# Side-chain changes in a minibinder against ribosomal protein S17

The binder covers a surface of 30S ribosomal protein S17, from Hydroidolina, formed mainly by β-strands and the adjoining N-terminus. Hydrophobic side chains there lie among polar groups and accessible backbone.

Target sequence: MSQFLGQVVGTKMQRTVKVCVNSLQLHPVILKYWNHKKIYFAHDAEEKCREGDLILIRQCRKLSKKKSYKVIDIVEAAPVQTADLKQATGISQSG

Starting design, a helical minibinder of 84 residues: SLEMRLIRLLNFIRGLSDLSDRTVNKIITVYRKMRRLLDEGDEERFERIFRSMMSRVENAIQKAESPEDVDFDAILQAVLRLLQ

Predicted complex (target, then binder):
């Protein structure tokens, strides 16, 4: 049952948030840690999440083909400076 | 940012094994305590504890045949003691 800390990057969808999960991965061939970024869609029934929030998402039963995660809690509400979170989120697009 | 490095490491720990809710709660606690060090401007202590956590994870992974064999709960408890 997977749980991740993710940063909300989109709230345009009703009761669904787009969540950017930044992690490390160990590449098995070069034995080097790489920054890894994956986008998840999580169910937010109460629509309390805002862009920039650090939230905990948890794997649940499939709610739709692409939505297997649910927002459990807001771990850290967005600070006045969401630019740092957007900066980290944007790294995956530069690939 | 230092906060993003922390998030990446904590998610790496989560991604290496299927952790219990108790252990995930420890991850959240570590995040909040480490975040407070940054809020207080104590970046030296943040870096020391971050390096200790990274080293413990790396050592445990090197000694384990599989990430699922690593006792991440024990690692997180050790980190929480450093945060006392």
């Amino acid at each position: 049952m997977s749980q991740f800390l993710g940063q909300v990057v989109g709230t345009k969808m009703q009761r669904t948030v787009k969540v950017c999960v930044n992690s490390l991965q160990l590449h098995p061939v070069i034995l080097k840690y790489w920054n890894h970024k994956k986008i998840y869609f999580a169910h937010d029934a109460e629509e309390k999440c805002r862009e920039g929030d650090l939230i905990l998402i948890r794997q649940c039963r499939k709610l739709s083909k692409k939505k297997s995660y649910k927002v459990i809690d807001i771990v850290e509400a967005a600070p006045v400076q969401t630019a740092d979170l957007k900066q980290a989120t944007g790294i995956s697009q530069s690939g | 940012s230092l906060e993003m490095r922390l998030i990446r490491l904590l998610n790496f720990i989560r991604g290496l094994s299927d952790l219990s809710d108790r252990t995930v709660n420890k991850i959240i606690t570590v995040y909040r305590k480490m975040r407070r060090l940054l809020d207080e401007g104590d970046e030296e202590r943040f870096e020391r504890i971050f390096r200790s956590m990274m080293s413990r994870v790396e050592n445990a992974i090197q000694k384990a045949e599989s990430p699922e064999d690593v006792d991440f709960d024990a690692i997180l408890q050790a980190v929480l003691r450093l945060l006392q």

None of these binders has been made or assayed, and all structures and outcomes are computed. Each variant is built on the best design so far and compared with it, and its changes carry forward only where stated.

1. The first variant combines N11→H and D18→E. On binder helix 1, N11 hydrogen-bonds to the backbone of target L5 and N22, while loop residue D18 grazes target M1 and S2. The pair is predicted to impair binding. No reliable binding mode emerges; histidine may be unable to reproduce the hydrogen bonds of the smaller amide.

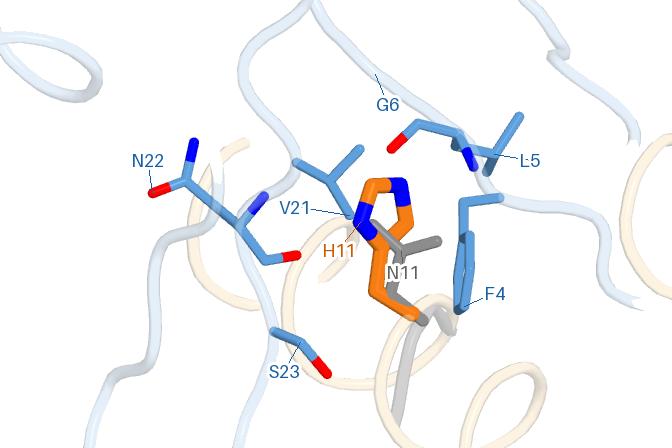
N11→H overlaid on the earlier pose, with the old side chain gray, the new one orange and target residues, including L5, N22 and S23, blue. The close-ups each come from a single predicted structure, whose polar contacts are dashed; a bond that most other predictions lack is treated as absent in the text.

2. N11→P and D18→L replace the same backbone-binding asparagine and peripheral aspartate. This variant comes out behind in the prediction, and its placement is uncertain. Proline lacks the side-chain amide and tends to distort helices, either of which could contribute.

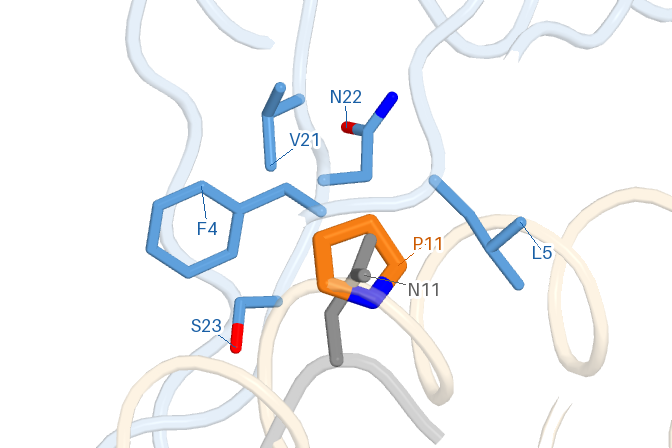
N11→P overlaid on the earlier pose, beside target L5, N22 and S23.

3. M4→A and I7→V shorten two helix 1 residues that rest against target N22 and L54, respectively. Weaker binding is predicted. The binder finds no dependable position, perhaps because the smaller side chains bury less surface.

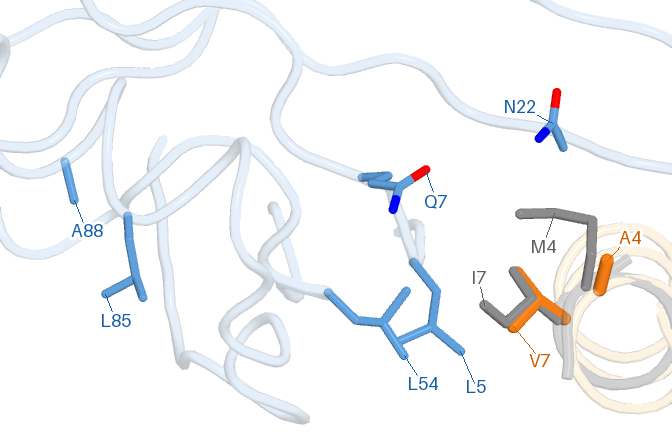
M4→A and I7→V near target L5, N22 and L54.

4. L9→V, F12→L and R32→N come together. Binder F12 lies against target L24 and Y33, and its backbone hydrogen-bonds to target S23; the other two make only glancing contact. The changes are predicted to impair binding. With no trustworthy arrangement to inspect, loss of the aromatic ring is only a plausible cause.

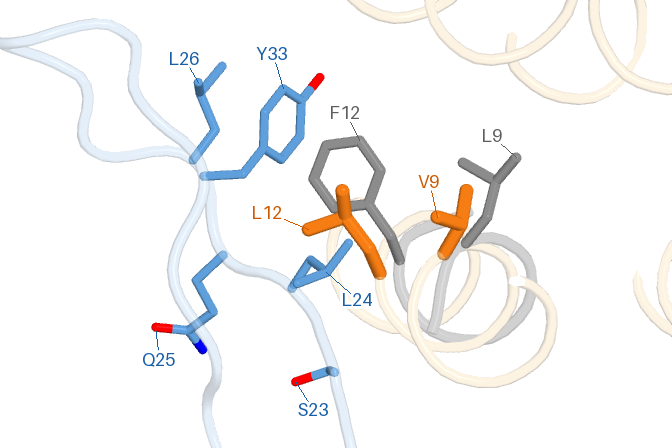
F12→L and L9→V near target S23, L24 and Y33.

5. F12→R replaces the ring beside target L24 and Y33, and D18→L alters the loop near the target's N-terminus. The prediction puts this variant behind, without a well-defined complex. A charged side chain may suit this largely nonpolar patch poorly.

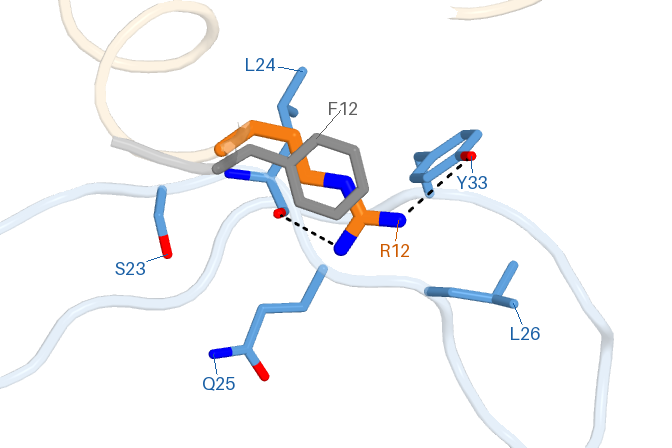
F12→R with target L24, L26 and Y33.

6. R14→Y and I28→F introduce two aromatic rings. Binder R14 hydrogen-bonds to the backbone of target M1 and Q3, and I28, on helix 2, touches target V75. The variant is predicted to bind more weakly. Its contacts cannot be assigned with confidence, but either rigid ring might be hard to accommodate.

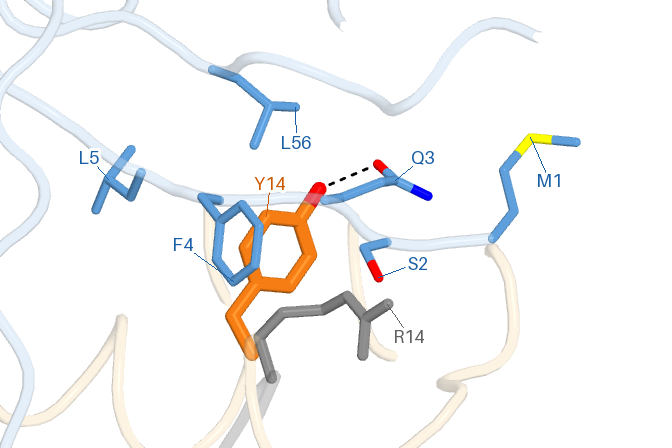
R14→Y with target M1, S2 and Q3.

7. On helix 2, V24→M replaces a residue touching target Q3 and L56, and Y31→M one touching target L54, V75 and E76. Together they come out behind in the prediction. The docking is unresolved; flexible methionines may fit this surface less precisely than the side chains they replace.

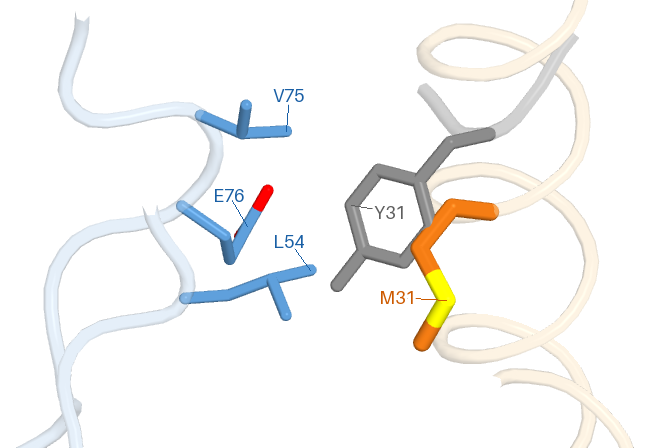
Y31→M with target L54, V75 and E76.

8. The next variant carries R8→I, I28→V and R32→Y. Binder R8 stretches across target N22, S23, L24 and N35, while I28 meets target V75 and R32 skims the same strand. Binding is predicted to be impaired, and no convincing placement results. Reduced reach at positions 8 and 28 is one possible reason.

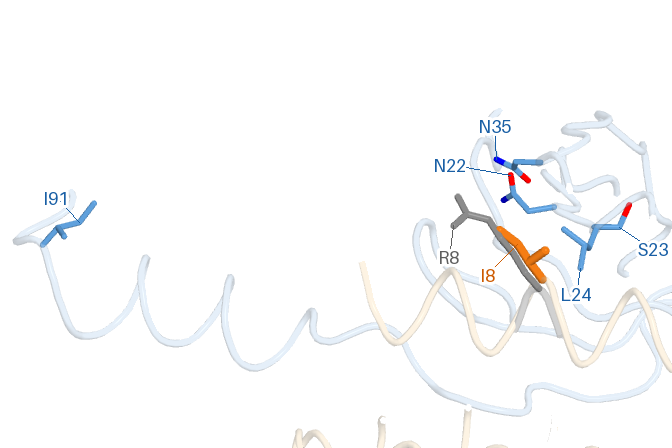
R8→I with target N22, S23, L24 and N35.

9. R14→Q replaces the arginine bonded to the backbone of target M1 and Q3, and E43→Y alters a helix 3 residue with no lasting target contact. This variant comes out far ahead in the prediction and becomes the best design so far, carrying both changes forward. Binder Q14 rests against target Q3 without the former hydrogen bonds, and Y43 forms no persistent contact. The contacts do not explain the gain, and neither change can be credited alone.

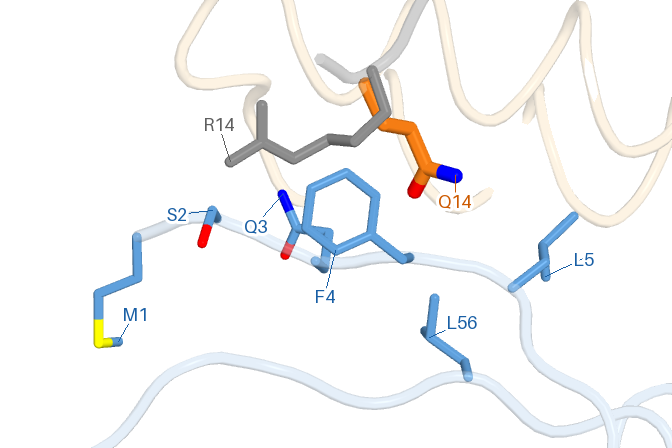
R14→Q with target M1, Q3 and F4.

10. R8→E reverses the charge lying over target N22, S23, L24 and N35, while R35→K and Y43→D alter binder residues without stable target contacts. The combination is predicted to bind more weakly. Binder E8 hydrogen-bonds to target N35, and target E76 gains a salt bridge from binder K35 and a hydrogen bond from binder Y31. However, binder E3 now sits close to that same glutamate, and repulsion may offset these gains.

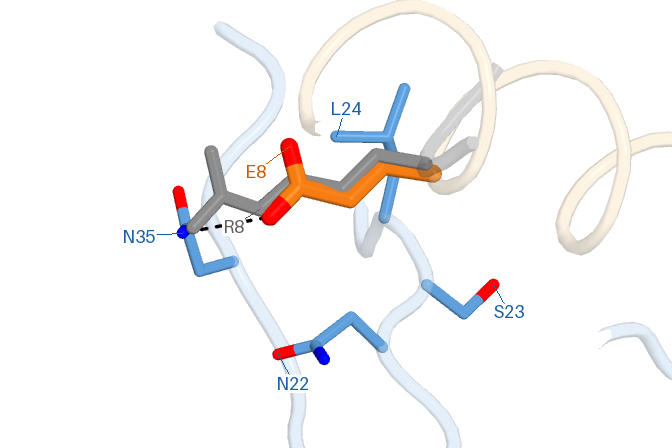
R8→E with target N22, S23, L24 and N35.

11. Q14→M, Y31→S and E58→T span three helices. Beforehand, Q14 touches target Q3, Y31 covers target L54, V75 and E76, and E58 meets target Y33. The changes are predicted to improve binding, and all three enter the best design so far. Binder M14 reaches target Q3, F4 and L5, T58 hydrogen-bonds to target Y33, and S31 retains only faint contact. Binder I7, F12 and M54 also gain contacts with target L5, L26 and Y33, respectively. Broader nonpolar packing and the new hydrogen bond probably outweigh the lost tyrosine contacts.

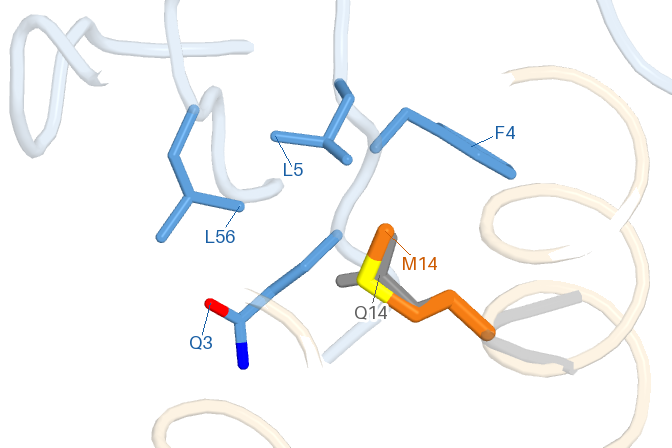
Q14→M with target Q3, F4, L5 and L56.

12. R8→M, F12→W and S55→R follow. Binder R8 spans target N22 to L24 and N35, F12 contacts target L24, L26 and Y33, and S55 has no regular partner. The variant falls behind in the prediction. M8 keeps the arginine's neighbours and adds a backbone hydrogen bond with target L24, but W12 loses target L26 and the backbone bond to target S23. Binder T58 also loses its bond to target Y33, suggesting a less favorable local fit.

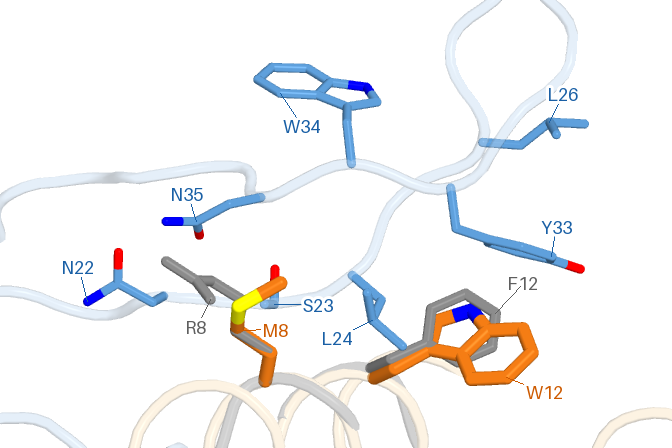
R8→M and F12→W with target S23, L24, L26 and Y33.

13. L10→I, D18→E and R35→L alter residues that, respectively, touch target L5, hydrogen-bond to the backbone of target M1 and brush target E76. These changes are predicted to impair binding. Each new residue keeps its partner, and binder R32 gains contacts with target I74 and V75. Yet binder I7 and M14 lose target L5, V24 loses target L56, and binder E3 approaches target E76. Looser hydrophobic packing and charge repulsion may be responsible.

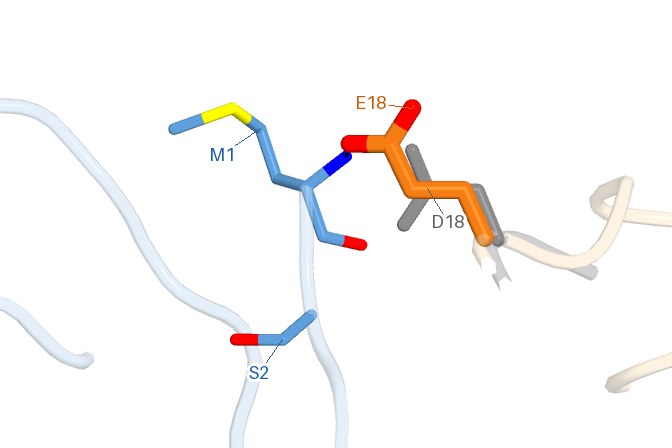
D18→E beside target M1 and S2.

14. N11→D is combined with G15→L and V24→L. Binder N11 still bonds to the backbone of target L5 and N22, G15 lightly meets target F4, and V24 sits against target Q3 and L56. Much weaker binding is predicted, with no credible bound arrangement. Aspartate cannot donate hydrogen bonds as asparagine does, and the larger leucines may crowd the interface.

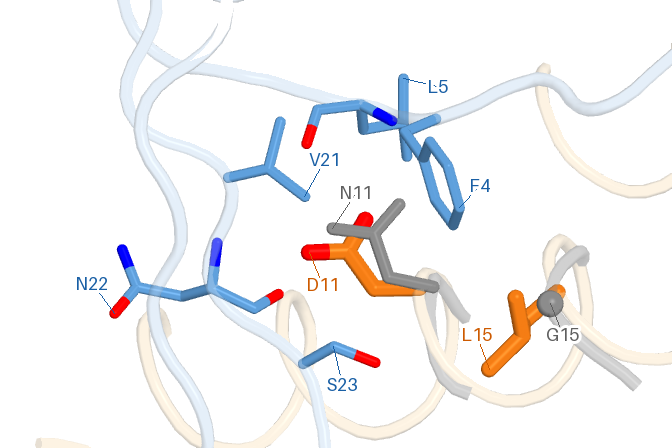
N11→D and G15→L overlaid on the earlier pose, near target F4, L5 and N22.

15. I7→F, N11→D and T58→F replace the isoleucine against target L5 and L54, the backbone-binding asparagine and the threonine bonded to target Y33. The variant comes out far behind in the prediction and cannot be placed reliably. Removing two hydrogen-bond-donating side chains while adding bulky rings probably disrupts the fit, although the effects cannot be separated.

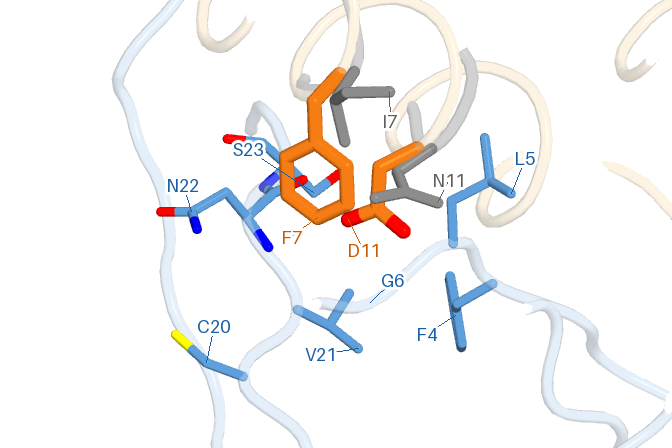
N11→D and I7→F overlaid on the earlier pose, near target L5, N22 and S23.

16. R8→M replaces the arginine over target N22 to L24 and N35, and I28→V trims a residue touching target L56 and V75. The pair is predicted to bind more weakly. M8 again adds a backbone bond with target L24, while V28 loses target L56, which binder M14 now reaches. The hydrogen bonds from binder F12 to target S23 and from binder T58 to target Y33 disappear, as in variant 12, so the shared methionine may shift the binder unfavorably.

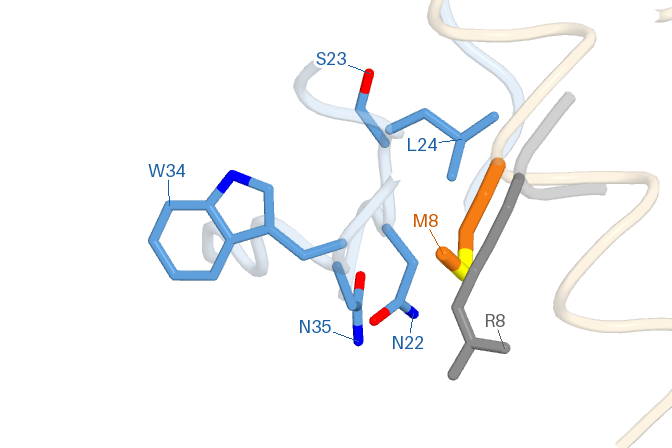
R8→M with target N22, S23, L24 and N35.

The best design overall is variant 11, which is predicted to bind far more tightly than the start and differs from it by R14→M, Y31→S, E43→Y and E58→T.

Final sequence: SLEMRLIRLLNFIMGLSDLSDRTVNKIITVSRKMRRLLDEGDYERFERIFRSMMSRVTNAIQKAESPEDVDFDAILQAVLRLLQ

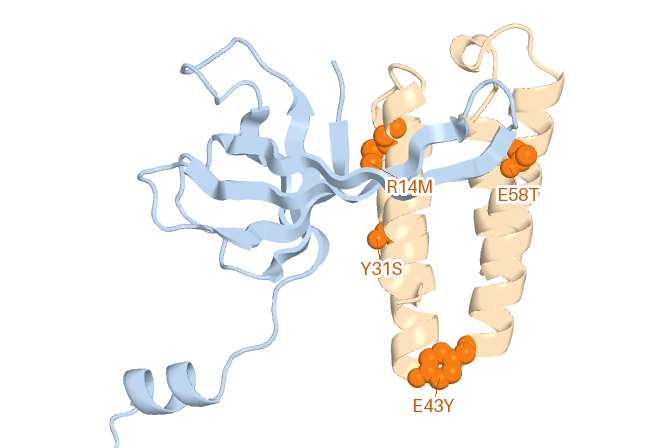
The final complex, with the target pale blue, the binder pale orange and side chains that differ from the start as orange spheres.

The predictions favor an interface carried mainly by binder helix 1. Asparagine at position 11 bonds to the target backbone, phenylalanine at 12 covers target L24, L26 and Y33, and arginine at 8 spans the neighbouring strand residues. Aliphatic side chains at 7 and 10 and methionine at 14 gather around target L5. On helix 2, valine at 24 and isoleucine at 28 cover target L56, and aspartate at 21, never varied, pairs with target R58; position 31 need not be large. On helix 3, methionine at 54 and threonine at 58 engage target Y33.

The predictions disfavor variants that replace binder R8, N11 or F12, resize the hydrophobic residues at 7, 24 or 28, or bring binder E3 close to target E76. Because every variant combines changes, these preferences for individual positions remain inferences.